SAGA-associated factor 29 is a chromatin reader in the SAGA transcriptional coactivator complex. The target here comes from Pancrustacea, and the sequence may cover just one domain of it. The binder is a nanobody.

Target sequence: MQLHTAAVNDMVACLVRGSEGEDNWILAEVVSYNPATNKYEVDDIDEEQKERHTLSRRRVYPLPLMRANPEVNPEALYPKGSIVMALYPQTTCFYKAVINRLPTLATEEYEVLFEDPTYADGYSPPLMVAQRYVIQIKDVSKKK

Starting nanobody: EVQLVESGGGLVQAGGSLRLSCVASGISVRYSFMAWYRQPPGNERDWVATIVRSRIQYADSVKGRFTVSRDNAKNTLYLQMNSLEPEDTATYYCWDAQKQIWGQGTLVTVSS

This is the structural model for those sequences.
Amino acid sequence: MQLHTAAVNDMVACLVRGSEGEDNWILAEVVSYNPATNKYEVDDIDEEQKERHTLSRRRVYPLPLMRANPEVNPEALYPKGSIVMALYPQTTCFYKAVINRLPTLATEEYEVLFEDPTYADGYSPPLMVAQRYVIQIKDVSKKK
Amino acid sequence: EVQLVESGGGLVQAGGSLRLSCVASGISVRYSFMAWYRQPPGNERDWVATIVRSRIQYADSVKGRFTVSRDNAKNTLYLQMNSLEPEDTATYYCWDAQKQIWGQGTLVTVSS
């Protein structure tokens, strides 16, 4: 487990609790970090639904500009068919998606398919999402 | 538990207007990936509109006549339907993508 402090103005992925008590993954900008309480202030920068959150450090995940280099460590890539949380283009929320095509260069994006009921097969047309904005869900919800 | 409850359906004359509501529980409409669908009598369910955060898309058949909006404080998604036509007669459903949950639907009948 790697922990490091995100800097002011960094973009981060945050696990925020909604009004119904459910968890949501958002893209946010770091406003401040208080080392005495180990809490961040972050801004959800959605143009129409801006909101500042105070979050424990464990809910704030850095998004490094570079993730995997397919030519050097291809095992660090999420495989085709993986279920991931990906930033929906032109929004500040991550939603469930399936990896459709892997990048072949460190600068190349993933091709993902978002679950989307507007299409007959239940998935969006392929969308390109930068590696830094694709995060994998470690825990998959299961029925007991 | 996620639940979606539609309301606001009824009988309306052609050219009229109606606003449908979808009250959510278990998810916050603020963050949700949601859609409106409709099922005309004896037909398959048709897509009407989708909302993802602040992005909204409409089916060509309703563009310019229908508007999706939401009220985060009431945790409610709305479908404002204007210039209604008899072909808009259907049971209207809201849907949440992440939980893949449908509401029970609300019937809209547009008379000529």

The site combines strands and loops. It offers two aromatic rings, Y88 and Y95, a nonpolar patch including V16 and I26, a loop running from E115 to Y119, and plenty of negative charge, including D44, D46 and E51. The starting nanobody engages it mostly through its first two binding loops, CDR1 and CDR2.

Residues are numbered sequentially along each chain, not by an antibody scheme. Every mutation is in the nanobody, and each variant is built on the best design so far, called the template. All structures and effects come from computation, not from experiment.

## Variant 1: R53W

What happens when R53W puts a tryptophan into CDR2?

Result: The variant underperforms badly in silico and is dropped. In the template, R53 forms salt bridges with target D44 and D46, hydrogen-bonds to T92 and lies against T91 and C93. With tryptophan, no reliable binding pose emerges. The rigid, uncharged ring probably fits poorly in a space that accepts a flexible chain.

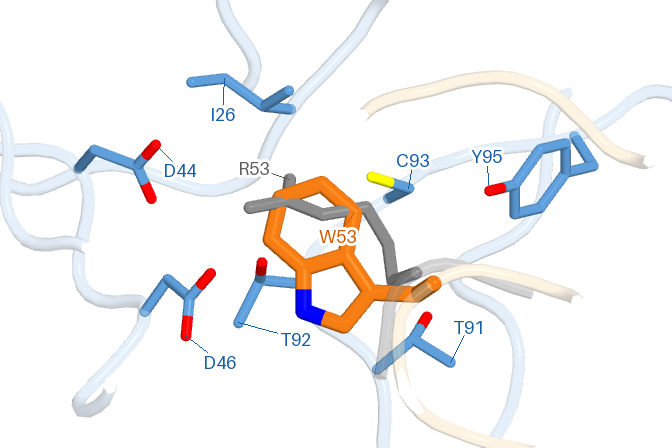
R53W beside target D44, D46 and T92, with the old side chain in gray, the new one in orange and target residues in blue. Only one of the repeated predictions is pictured each time, with dashes for its possible hydrogen bonds; some don't hold up in repeat predictions, and the text doesn't count them.

## Variant 2: R53K+S54G

How does CDR2 respond to lysine and glycine, in R53K+S54G?

Result: The predicted effect is negative, so the template stands. K53 keeps both salt bridges and the bond to target T92, but G54 loses the serine's hydrogen bond to target D46 and its contact with E48. Bonds to target Q49 and E115 also disappear elsewhere. The missing hydroxyl or a looser loop could be responsible, though the two mutations cannot be separated.

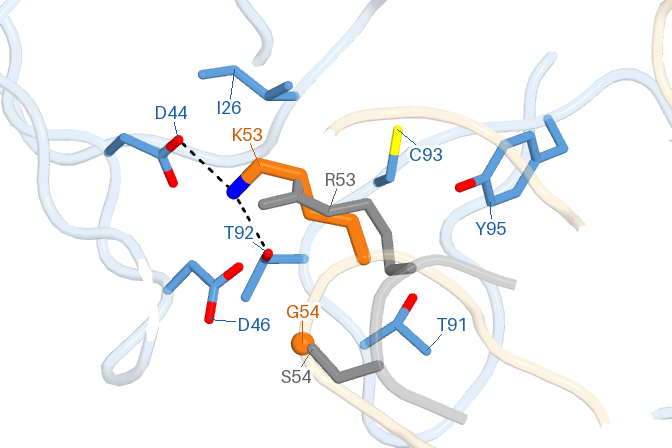
R53K+S54G with target D44, D46, T92 and their neighbors.

## Variant 3: S28H+Y31F

What does S28H+Y31F do in CDR1?

Result: It falls far behind the template in silico and is discarded. S28 normally hydrogen-bonds to target S19, E20 and E22, while Y31 rests on target V16, N24, I26 and C93. The mutant cannot be placed on the target with confidence, leaving no new contacts to compare. Histidine may crowd the target loop, but either mutation could contribute.

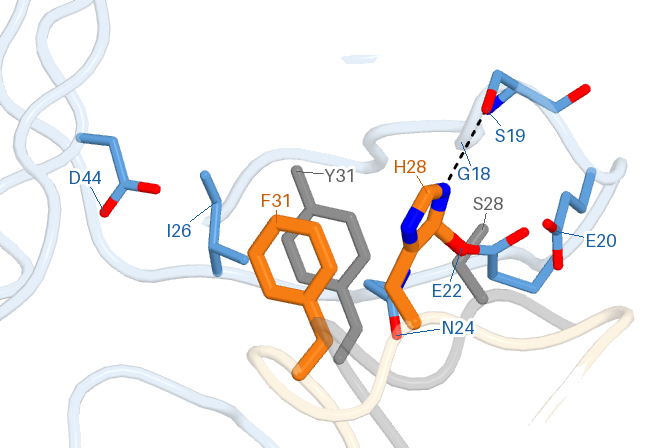
S28H+Y31F near target S19, E20, E22, N24 and I26.

## Variant 4: R55F+A97S

What comes of R55F+A97S, which changes both CDR2 and CDR3?

Result: This variant outperforms in silico and becomes the template. F55 gives up the arginine's contact with target T91 and its hydrogen bond to the P89 backbone, but stays against Y88 and Q90. S97, like the alanine before it, only grazes target E115. Elsewhere, nanobody Y31, Y37 and W102 gain contacts with target G18, D116 and P117, respectively. Aromatic packing against Y88 is a plausible benefit, although R55F is not tested alone.

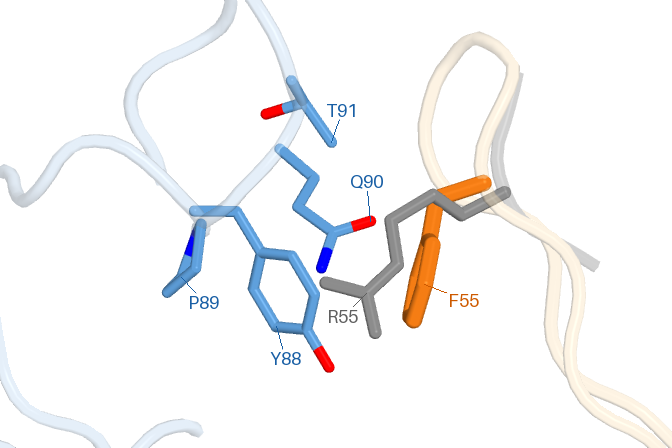
R55F alongside target Y88, P89, Q90 and T91.

## Variant 5: Y31F+F55K

How does Y31F+F55K, spanning CDR1 and CDR2, compare?

Result: It underperforms in silico, and neither mutation is kept. F31 reproduces the tyrosine's contacts, whereas K55 only brushes target Y88 and Q90, where the phenylalanine sits snugly. Nanobody Y37 also loses its bond to target D116. Position 55 thus looks the likelier cause, and the intact F31 contacts suggest that S28H is the main problem in variant 3.

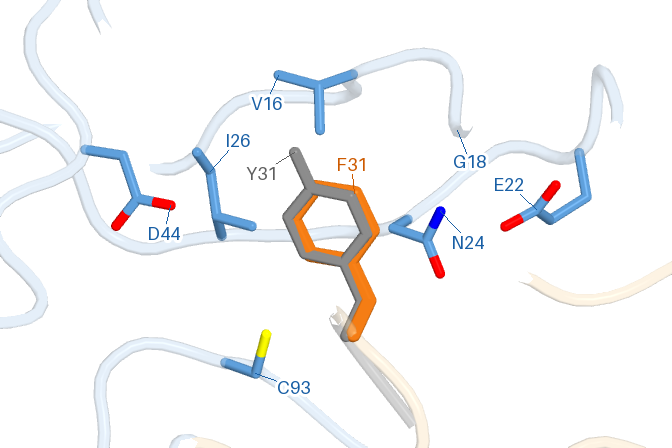
Y31F among target V16, G18, N24, I26 and C93.

## Variant 6: R53Q+Q57R

What if arginine and glutamine trade places in CDR2, through R53Q+Q57R?

Result: The predicted effect is positive, and both mutations join the template. Q53 loses the salt bridges to target D44 and D46, but stays against T91 and C93 and hydrogen-bonds to both the side chain and backbone of T92. Where Q57 hardly reaches the target, R57 forms a salt bridge with target D116, bonds to T118 and Y119, and leans on Y119.

Nanobody R30 now pairs with target D44, and nanobody T50 bonds to target T118, while framework Y37 loses contacts with that loop. The new interactions appear to outweigh those surrendered.

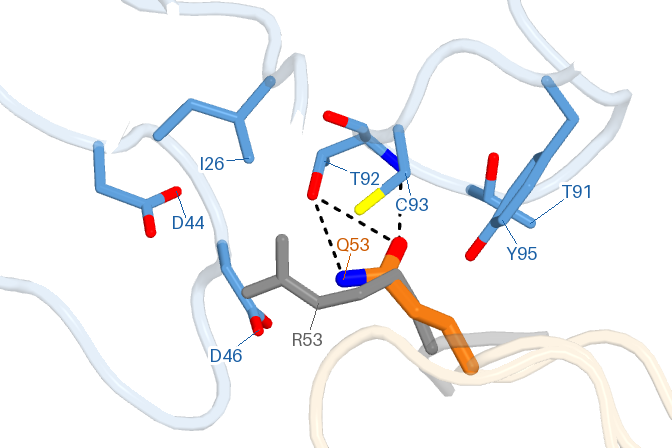
R53Q with target D44, D46, T91, T92 and C93.

## Variant 7: V52S+Q53S

What is the effect of two serines in CDR2, V52S+Q53S?

Result: The predicted effect is strongly negative, and the template is unchanged. S53 preserves the hydrogen bonds to target T92, though it no longer meets C93. S52 gives up most of the valine's packing against target Y88, T91 and Y95. A small polar group probably covers this aromatic surface poorly, with the shorter residue 53 perhaps adding to the loss.

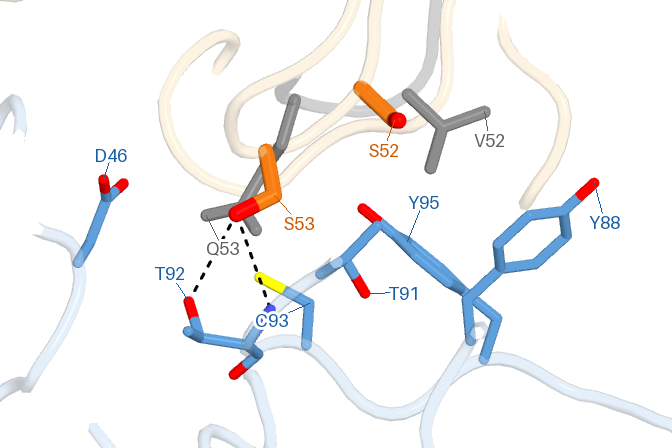
V52S+Q53S near target Y88, T91, T92 and Y95.

## Variant 8: T50V+V52Y

How does T50V+V52Y fare in the same loop?

Result: It ties with the template in silico and is not adopted. V50 replaces a hydrogen bond to target T118 with simple packing. Y52 stays against target Y88 and Y95, leaves T91 and adds a hydrogen bond to D116. Gains and losses may cancel, and there seems to be room for a larger residue at 52.

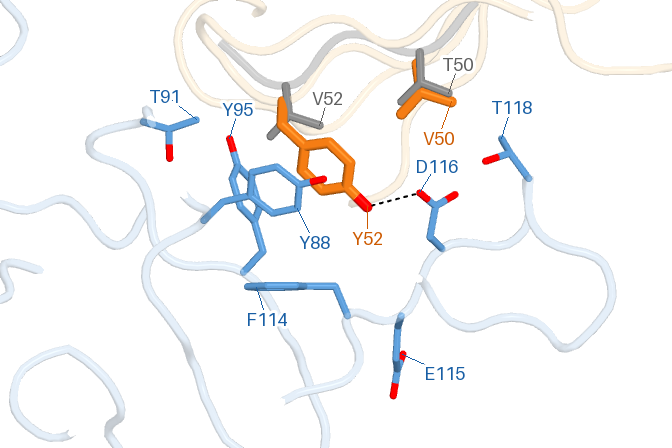
T50V+V52Y with target Y88, Y95, D116 and T118.

## Variant 9: V52I

Does the single extra carbon of V52I in CDR2 matter?

Result: The variant outperforms in silico, so I52 is carried forward. Like valine, isoleucine sits against target Y88 and Y95, although the T91 contact drops away. The contacts alone do not explain the gain. The longer hydrophobic side chain may simply fit the two rings more closely.

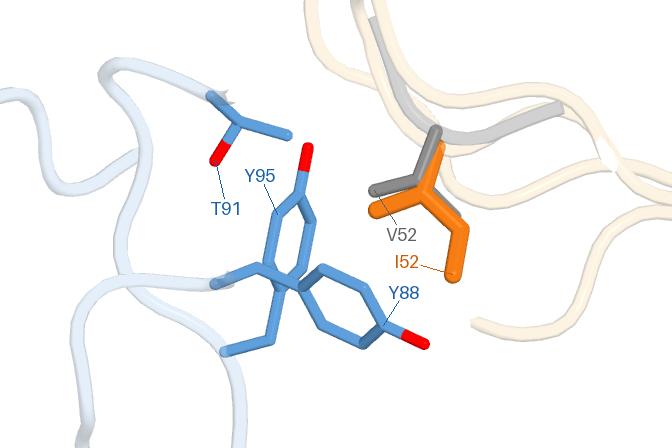
V52I next to target Y88, T91 and Y95.

## Variant 10: S28D

What happens when S28D brings a negative charge to CDR1?

Result: The predicted effect is neutral, and serine stays. D28 loses the hydrogen bonds to target S19 and E22 and merely skims E22. Nanobody R30 also loses its salt bridge to target D44 and its bond to the Q49 backbone. Why this costs so little is unclear, but the serine's bonds seem dispensable.

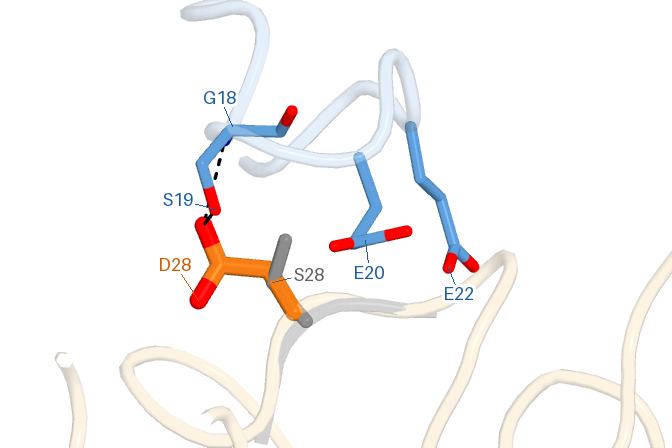
S28D beside target G18, S19, E20 and E22.

## Variant 11: R57L+W95D

What follows from R57L+W95D, in CDR2 and CDR3?

Result: The pair underperforms in silico and is set aside. L57 makes no lasting contact, giving up the arginine's links to target D116, T118 and Y119. D95 scarcely reaches target P117, whereas tryptophan covers both P117 and T118. Both mutations remove contacts with the same loop, and new bonds from nanobody Y37 to target T118 apparently cannot compensate.

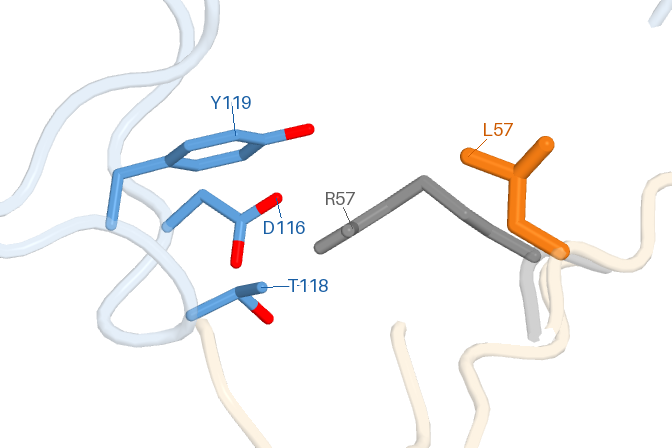
R57L with target D116, T118 and Y119.

## Variant 12: F55Y+R57Y

How do two tyrosines in CDR2, F55Y+R57Y, perform?

Result: They underperform by a wide margin in silico, leaving the template in place. Y57 finds no stable partner to replace the arginine's salt bridge and hydrogen bonds. Y55 lies against target Q90 instead of Y88, and nanobody W95 loses touch with target T118. Like leucine, tyrosine lacks the positive charge that probably suits position 57 to target D116.

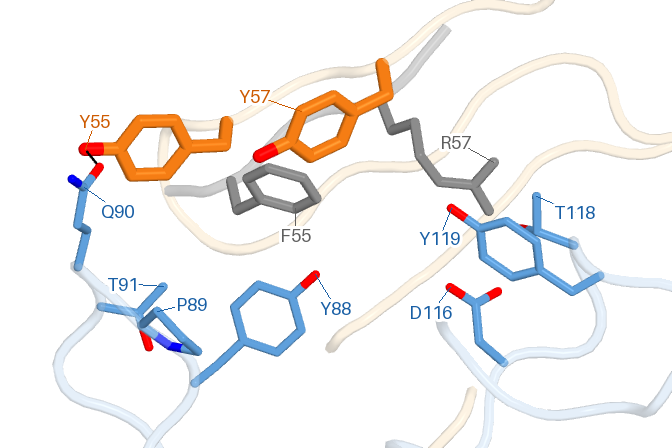
F55Y+R57Y near target Y88, Q90, D116, T118 and Y119.

## Variant 13: S28T

What does the added methyl group of S28T do in CDR1?

Result: Predicted performance is about the same, so the template keeps S28. Threonine retains the hydrogen bonds to target E22 but not those to S19. Other contacts shuffle, with nanobody Y31 gaining a bond to target D44 and leaving V16. Position 28 appears to accept several small polar residues.

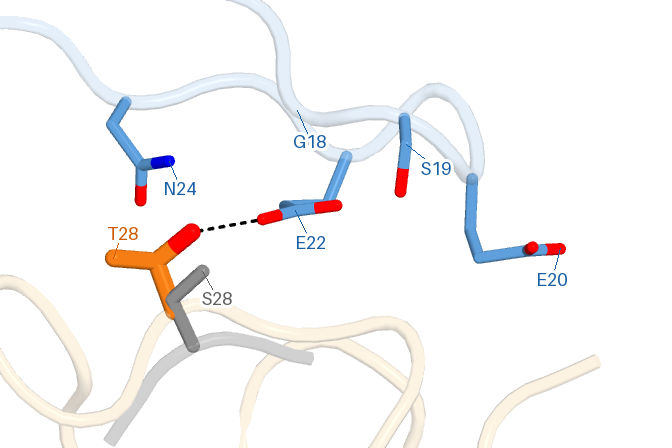
S28T alongside target S19, E20, E22 and N24.

## Variant 14: F55Y

What does the CDR2 mutation F55Y do by itself?

Result: It performs on a par with the template in silico and is not kept. Y55 rests on target Y88 as phenylalanine does, with no new bond from its hydroxyl. Either ring seems to serve, which points to R57Y, alone or in combination, as the source of the large drop in variant 12.

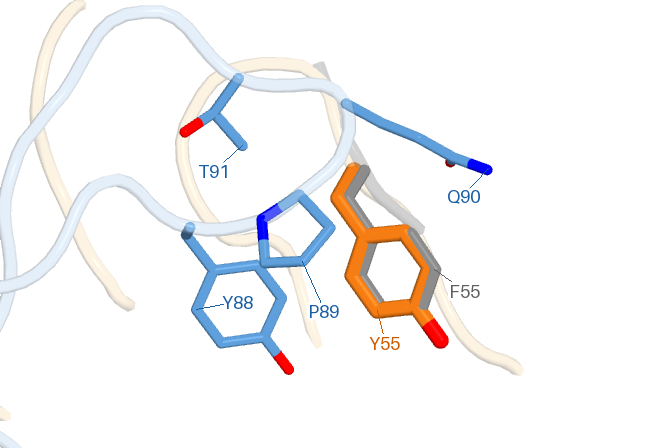
F55Y with target Y88, P89, Q90 and T91.

## Variant 15: R30Y+I52N

Where does R30Y+I52N, in CDR1 and CDR2, leave the design?

Result: The predicted effect is large and negative, and the variant is dropped. Y30 still touches target Q49 and bonds to D46, but the arginine's salt bridges to D44 and E51 are gone. N52 makes only glancing contact with target Y88 and Y95, and nanobody R57 loses its salt bridge to target D116. Lost charge pairing and lost hydrophobic packing may both contribute.

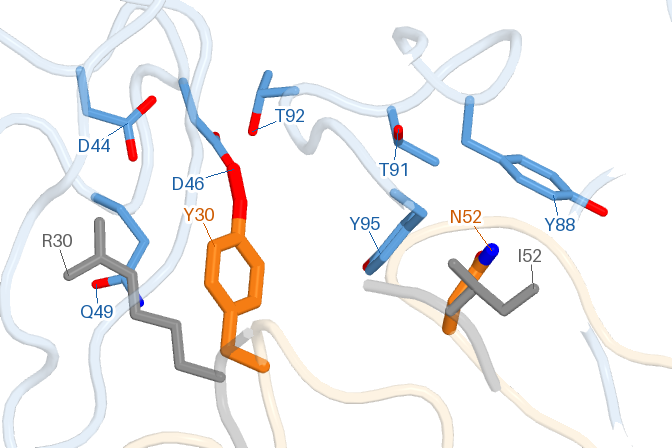
R30Y+I52N among target D44, D46, Q49, Y88 and Y95.

## What the target wants

The best design is variant 9, which carries V52I+R53Q+R55F+Q57R+A97S. It far outperforms the starting nanobody in silico, and its interface is predicted with confidence.

Final nanobody: EVQLVESGGGLVQAGGSLRLSCVASGISVRYSFMAWYRQPPGNERDWVATIIQSFIRYADSVKGRFTVSRDNAKNTLYLQMNSLEPEDTATYYCWDSQKQIWGQGTLVTVSS

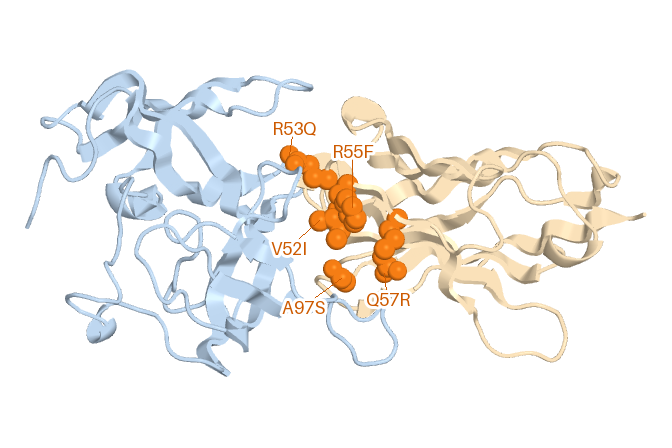
The whole final complex, with the target in pale blue, the nanobody in pale orange and side chains that differ from the start as orange spheres.

The predictions favor hydrophobic cover for target Y88 and Y95. Isoleucine at nanobody position 52 is the one gain isolated by a single mutation, and either phenylalanine or tyrosine suits position 55. They also favor arginine at 57, facing target D116, T118 and Y119, together with glutamine at 53 to hydrogen-bond to target T92.

Around this core, the best design keeps R30 for target D44 and E51, an aromatic ring at 31 for the target's V16 and I26 patch, and W95 against target P117 and T118. Nanobody F33, Y37 and W47 add packing but are never varied. Position 28 is more forgiving, accepting serine, threonine or aspartate.

The predictions argue against tryptophan at 53. With less certainty, because the evidence comes from paired mutations, they also disfavor small polar residues at 52, histidine at 28, glycine at 54, lysine at 55, aspartate at 95 and the loss of arginine at 30 or 57.